The target, a DUF4065 domain-containing protein from the Bacillus cereus group: MPNVFDVSRYFLDQSQPSTPQAITPLKLQKLVYYAQGWSLALLGDVIFDETIQAWRHGPVVPDLYQKFKNYGYLTIPRENFNNINEDNTPIFTKEQIGVLSLVWQTYGNYDGKFLEELTHRETPWRVTNLNNDITVPIIRNYFQEITKA

The starting design, a minibinder of 64 residues: MDKNAGAKLQERLFEMVKNGASLEEVRKAVKKFFKENYGEKYDAAALIYYLLFYEEAKRKGYFQ

A model of the two together, with the target as the first chain:
């Protein structure tokens, strides 16, 4: 099972500082949230096990927040990602890479503020009390519903 | 896939709108991109991409 830091490295590898494709901590949180949502809708399972919570600025993975909080509103540097575990097995399946690519191409040109406001309009954040978990069933139901529309 | 493909599509869509393309033509271009790169089952993502583009284009004054 990949973790949220594996997903983050995928997006940071796609990123380009000093362009609209730059990633701040806020934007990274939204990208991993959408990766989870689209994985549930398209692949039927989560892409990471870490909990997503409803914070004032939208969905947030707390462990990911701790890792990148010192960047504040600044761009996180690009990281390389090669999809290989230490035992030479892939971290992500081909299908998971497809979802991550789709998330990046759909959302990656928008800044964190734009994506935050988008998540504020969507059911999973809206129905979850602040600082509570946005549960996997709530995320699955929303993204499955928009996939069927 | 080019990691910038979605950003390049957005640039082309803005140019299309600037040159008088209809929203139908824009939506068709988005569907073609997603079909070619992800297949037919990703129509929902194409719709989301189109709606985000439309919101950004409105903000920039393209549909006034």

The site was mostly helical. The binder's N-terminal loop and first helix met a polar patch around target Gln105 and Asn109, while its second helix reached target Ser101 and Leu102. Its third helix lay across a more hydrophobic surface that included target Trp38, Tyr107, Tyr110, Phe114 and Leu118, with Arg121 alongside. All structures and effects on binding described here were computed, and none has been tested by experiment. Each variant was built from and compared with the working design, meaning the best one up to that point.

The computed result for Asp2 to Ser with Gln10 to Asn was much weaker binding. In the binder's opening loop, position 2 lost its backbone hydrogen bond to target Gln105. In the first helix, Gln10 had hydrogen-bonded to target Asn109 and Tyr110, which Asn only grazed. Asn carries the same amide on a side chain one carbon shorter, so it may have lacked the reach.

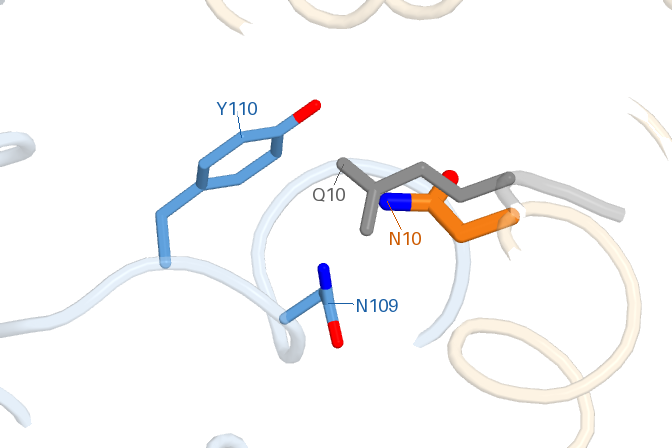
Binder Gln10 to Asn, with the old side chain in gray, the new one in orange, and target Asn109 and Tyr110 in blue. The close-ups each come from a single predicted structure, whose polar contacts are dashed; the text goes by what most predictions agree on, which may be fewer bonds.

Two substitutions were made to the binder, Phe34 to Leu and Glu55 to Gln, and the predicted outcome was a steep decline in binding. Phe34, in the second helix, had lightly touched target Leu102 and Thr106. Glu55, in the third, had rested against target Phe114 and formed a salt bridge with Arg121. A neutral Gln cannot supply that charge pairing, but the variant could not be placed reliably, so its contacts were unknown.

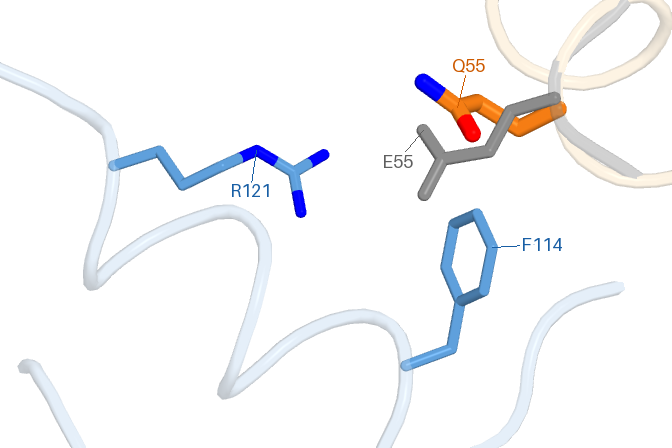
Binder Glu55 to Gln, superimposed on the working design's pose beside target Phe114 and Arg121.

It seemed from the model that Ala5 to Gln with Gln10 to Asn left affinity far lower. At binder position 5, in the first helix, Gln merely brushed target Gln105, as Ala had. Asn10 lay against target Asn109, but the hydrogen bonds to Asn109 and Tyr110 were again missing. New packing elsewhere, including binder Phe33 against target Gln105, apparently did not compensate.

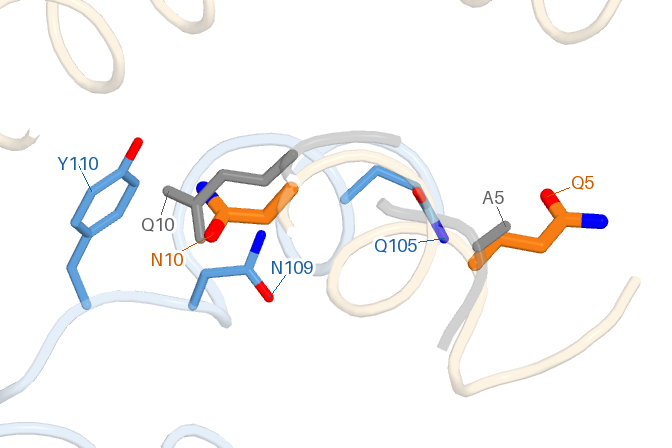
Binder Gln10 to Asn and Ala5 to Gln, with target Gln105, Asn109 and Tyr110.

Within the binder, changing Tyr38 to Ser and Ala44 to Ser sharply decreased predicted affinity. Tyr38, in the second helix, had both packed against and hydrogen-bonded to target Ser101 and Leu102. Ala44, in the third, had nestled against target Trp38 and Thr147. No dependable pose emerged, though trading a broad ring and a methyl group for small polar side chains plausibly cost hydrophobic contact.

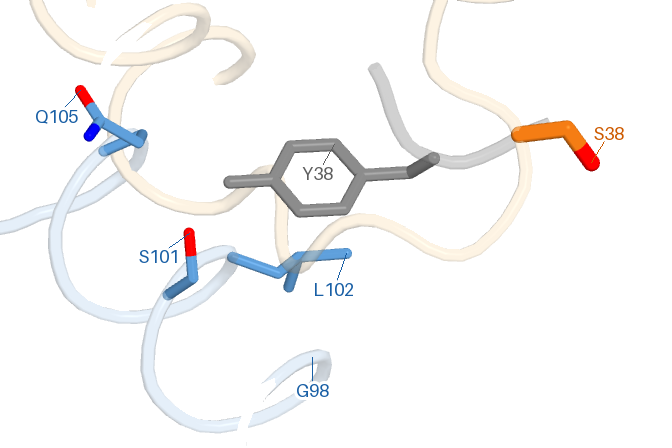
Binder Tyr38 to Ser, overlaid on the working design's pose with target Gly98, Ser101, Leu102 and Gln105.

As a result of Tyr49 to Phe and Glu55 to Phe, computed affinity fell a long way. Binder Tyr49, in the third helix, had leaned on target Thr106, and Phe removed only its hydroxyl. Phe55 was the more drastic change, replacing the acid paired with target Arg121 by an uncharged ring. The modeled complex was too uncertain to show which mattered.

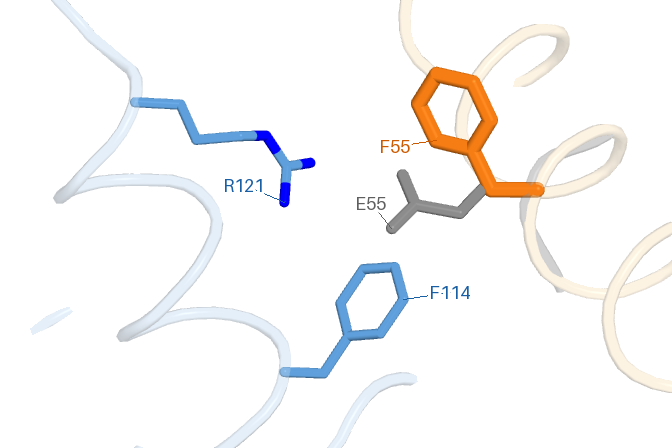
Binder Glu55 to Phe, laid onto the working design's pose near target Phe114 and Arg121.

The calculation for Tyr38 to Gln with Tyr49 to Leu gave much weaker binding. The binder gave up the ring that had covered target Ser101 and Leu102 along with the one beside target Thr106. Loss of flat packing surface was a reasonable suspect, but there was no trustworthy pose in which to check it.

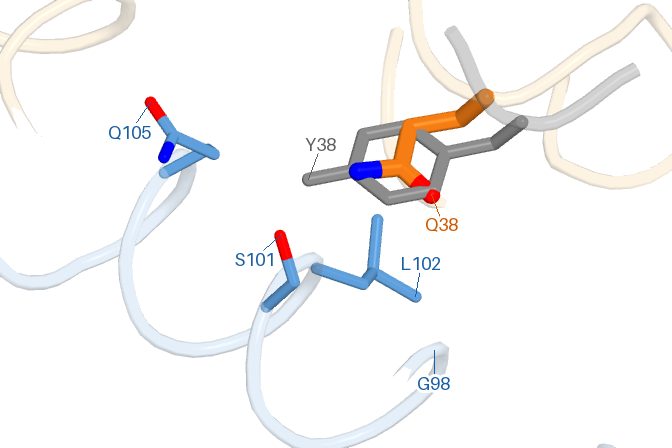
Binder Tyr38 to Gln, with target Gly98, Ser101, Leu102 and Gln105.

The binder received Gln10 to Asn together with Phe34 to Leu, and modeled binding declined greatly. Leu34 kept only a faint contact with target Leu102, and binder Ile48 no longer packed against target Thr106. Asn10 once more failed to hydrogen-bond to target Asn109 and Tyr110. Its poor showing with three different partners suggested that the length of Gln mattered, although the substitution was never tested alone.

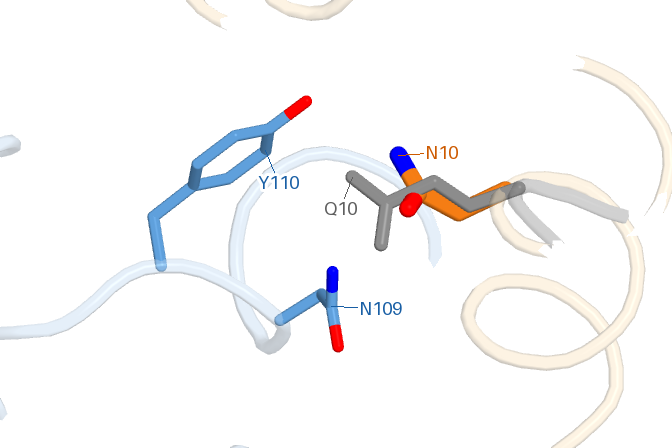
Binder Gln10 to Asn beside target Asn109 and Tyr110.

Lys41 to Asp with Tyr42 to Phe appeared to leave predicted affinity far lower. Both sat in the loop between the binder's second and third helices. Lys41 had just grazed target Leu42, and Asp made no consistent contact, while Phe42 packed against target Leu42 and Leu102 as Tyr had. These small differences did not explain so large a drop.

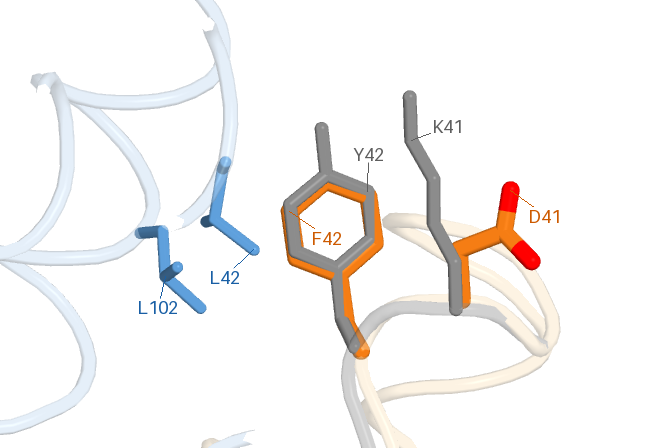
Binder Tyr42 to Phe and Lys41 to Asp, with target Leu42 and Leu102.

Within the binder's third helix, Phe53 to Ile and Glu55 to Lys greatly decreased expected affinity. Phe53 had hydrogen-bonded to target Tyr110 through its backbone, which a beta-branched Ile might have shifted. Lys55 put a positive charge where Glu had paired with target Arg121, inviting repulsion. Both ideas remained conjecture, because the model found no convincing placement.

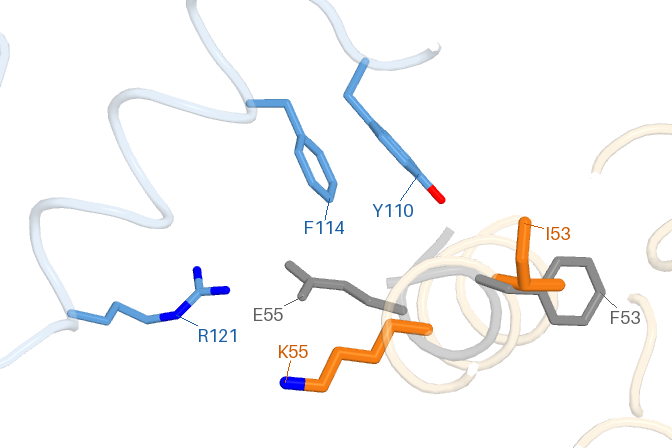
Binder Glu55 to Lys and Phe53 to Ile, superimposed on the working design's pose with target Tyr110, Phe114 and Arg121.

Following Gly6 to Thr and Ile48 to Met, predicted affinity dropped steeply. Gly6, in the binder's first helix, had offered only a backbone hydrogen bond to target Gln105, and Thr added packing and further hydrogen bonds there, plus a backbone bond to Asn109. In the third helix, Met48 kept target Thr106 but exchanged Trp38 and Tyr107 for Ile146. Binder Tyr38 also lost its packing against target Ser101. The disturbed packing may have outweighed the new hydrogen bonds.

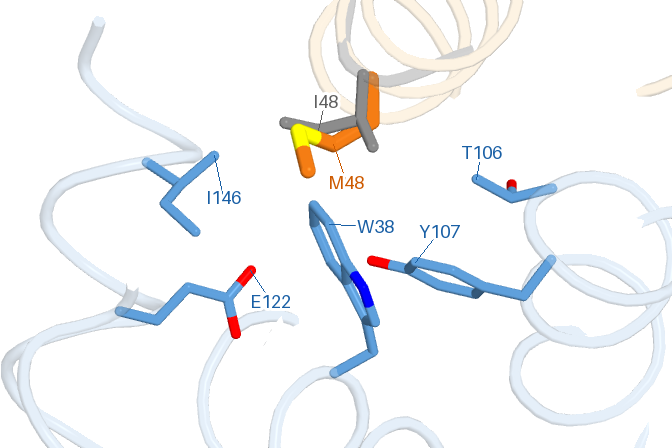
Binder Ile48 to Met among target Trp38, Thr106, Tyr107, Glu122 and Ile146.

For Gly6 to Ser with Glu56 to Asp, the computed result was tighter binding. Binder Ser6 settled against target Gln105 and used its hydroxyl, which Gly lacks, to hydrogen-bond to both Gln105 and Asn109. In the third helix, the shorter Asp56 kept its contact with target Tyr110 and added Phe114. Either could have helped, and both were carried forward in the new working design.

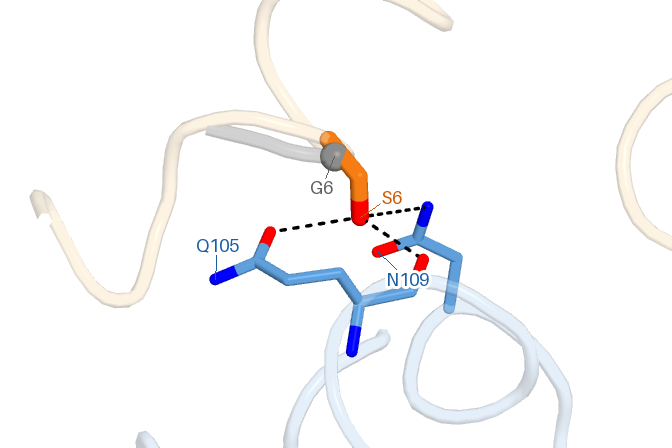
Binder Gly6 to Ser, with target Gln105 and Asn109.

This design was altered by Lys3 to Asp and Glu55 to Met, and the outcome was a large decline in predicted binding. From the binder's opening loop, Lys3 had packed against target Gln14 and hydrogen-bonded to the backbone of Asp13, despite lying near the positive Arg78. An acid might have suited Arg78 yet been repelled by Asp13. Met55 meanwhile removed the binder's charge beside target Phe114. The variant's position was too uncertain to reveal its contacts.

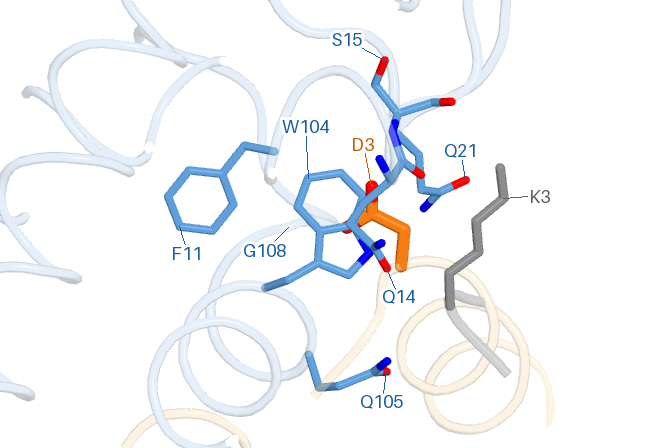
Binder Lys3 to Asp, overlaid on the working design's pose with target Phe11, Gln14, Ser15, Gln21, Trp104, Gln105 and Gly108.

It seemed that Lys3 to Gly with Glu55 to Gln left modeled affinity much lower. Gly3 retained the backbone hydrogen bonds to target Trp104 and Gln105 but had no side chain to reach Asp13 or Gln14. Gln55 stayed against target Phe114 and hydrogen-bonded to Arg121, yet binder Asp56 lost contact with Phe114, and binder Arg59 lost its salt bridge to target Glu117. Removing the like charge near target Arg78 was evidently not enough to offset these changes.

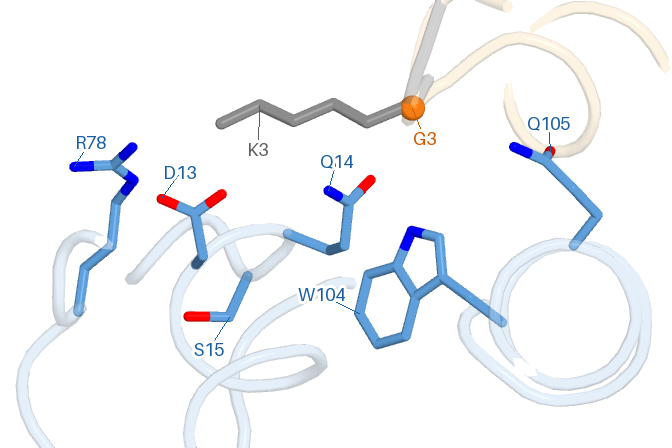
Binder Lys3 to Gly, with target Asp13, Gln14, Ser15, Arg78, Trp104 and Gln105.

In the binder, Tyr38 to Trp and Tyr49 to Ile strongly reduced computed affinity. The new Trp lay against target Leu102 and Gln105 but lost both packing and hydrogen bonds with Ser101, while Ile49 still met target Thr106. The double ring may have fitted poorly, or position 49 may have needed its Tyr.

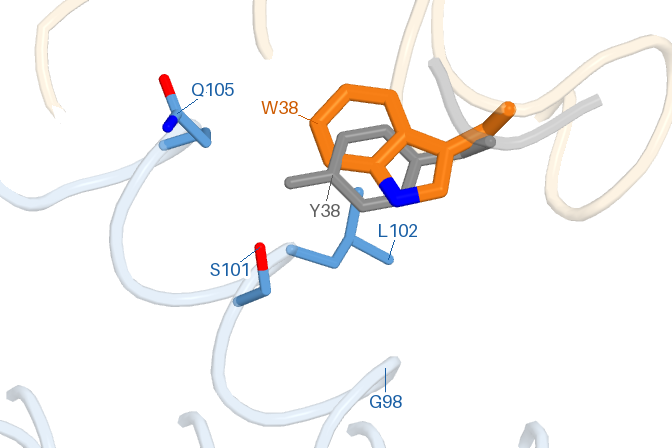
Binder Tyr38 to Trp beside target Gly98, Ser101, Leu102 and Gln105.

As a result of Tyr42 to His and Leu52 to Ile, predicted affinity decreased, though less severely. The smaller, more polar His42 held on to target Leu102 but lost Leu42. Ile52, in the third helix, met target Tyr107, Tyr110, Phe114 and Leu118 just as Leu had. Nearby, however, binder Phe53 lost its backbone hydrogen bond to target Tyr110, and binder Asp56 came off target Phe114, so the different branching may have nudged the helix.

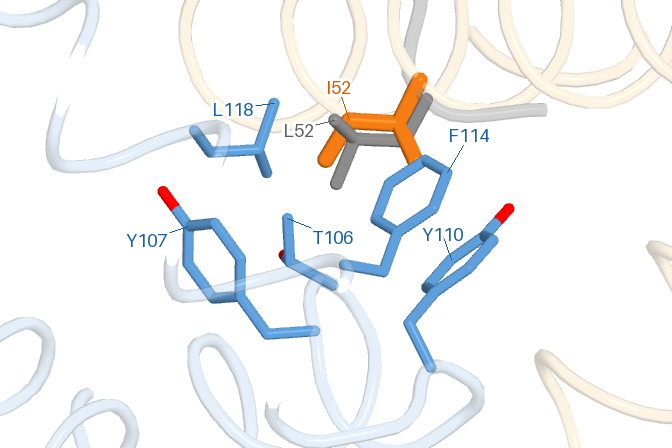
Binder Leu52 to Ile among target Thr106, Tyr107, Tyr110, Phe114 and Leu118.

The prediction for Met1 to Gln with Glu55 to Phe was much weaker binding. Binder Met1 had rested on target Gln105 and binder Glu55 on target Phe114, and neither replacement kept a stable contact. Offering Phe114 an aromatic neighbor thus produced no stacking. Every variant that replaced Glu55 had fared badly, which pointed to a preference for the acid, although each carried a second substitution.

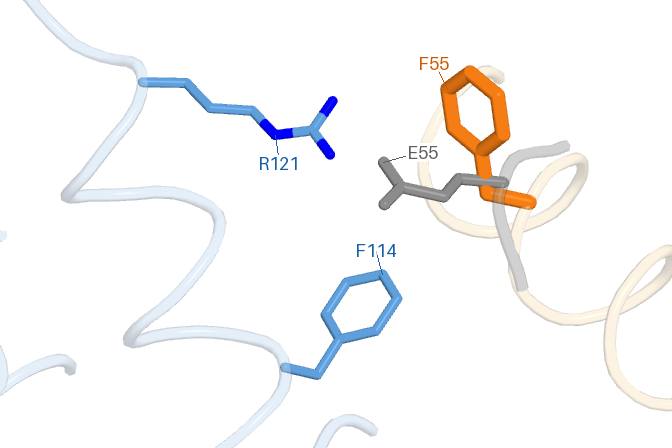
Binder Glu55 to Phe, with target Phe114 and Arg121.

The substitutions Tyr38 to Phe and Ile48 to Val were made, and the outcome for modeled binding was an improvement. Binder Phe38 gave up the hydrogen bonds to target Ser101 but still packed against Ser101 and Leu102, and now Gln105 as well. Val48 stayed with target Thr106 and Tyr107 while leaving Trp38. Set beside the Ser, Gln and Trp variants, this suggested that binder position 38 depended more on a ring of suitable size than on a hydroxyl. The gain could not be assigned to either substitution, and both entered the working design.

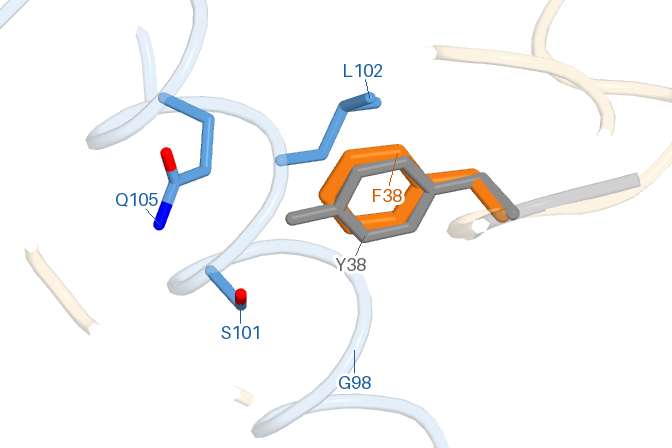
Binder Tyr38 to Phe, with target Gly98, Ser101, Leu102 and Gln105.

Ser6 to Gly with Val48 to Ile, which restored two starting residues, appeared to leave predicted affinity lower. Gly6 made backbone hydrogen bonds to target Gln105 and Asn109, but the packing and side-chain bonds of Ser were gone. Ile48 touched target Thr106 and Tyr107 just as Val had. The contacts made the loss of Ser the likelier cause, without excluding a cost from the bulkier Ile, and the working design was kept.

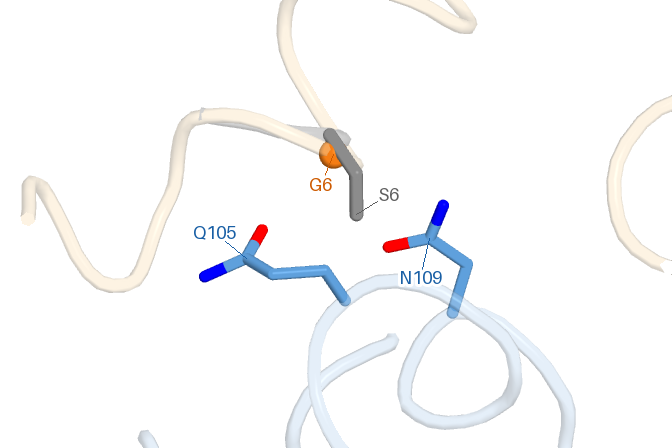
Binder Ser6 to Gly beside target Gln105 and Asn109.

The best design overall combined Gly6 to Ser, Tyr38 to Phe, Ile48 to Val and Glu56 to Asp. It was predicted to bind far better than the starting design, and its interface was modeled with confidence.

Its sequence: MDKNASAKLQERLFEMVKNGASLEEVRKAVKKFFKENFGEKYDAAALVYYLLFYEDAKRKGYFQ

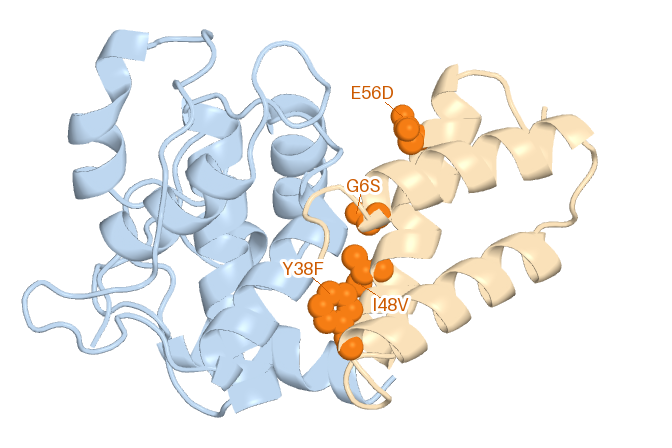
The whole final complex, with the target in pale blue, the binder in pale orange, and the side chains that differ from the start as orange spheres.

Because substitutions always came in pairs, the preferences at single positions remain inferences. At the polar patch formed by target Gln105, Asn109 and Tyr110, the predictions favored hydrogen-bonding side chains of matched length: a small Ser at binder position 6 and a longer Gln at 10. They also favored keeping binder Lys3 within reach of target Asp13 and Gln14. Around target Leu102, they favored single aromatic rings, with Phe at binder positions 34 and 38 and Tyr at 42.

Along the binder's third helix, the favored surface had small Ala44 and Ala45 against target Trp38, Val48 and Tyr49 against target Thr106, and Leu52 in the cluster of target Tyr107, Tyr110, Phe114 and Leu118. Beyond it, binder Asp56 packed against the target's rings, while binder Glu55 and Arg59 paired with target Arg121 and Glu117, respectively. The predictions argued against shortening Gln10, neutralizing or reversing the charge at binder positions 3 and 55, placing a polar nonaromatic residue or a bulky Trp at 38, and accepting extra hydrogen bonds at the expense of hydrophobic packing.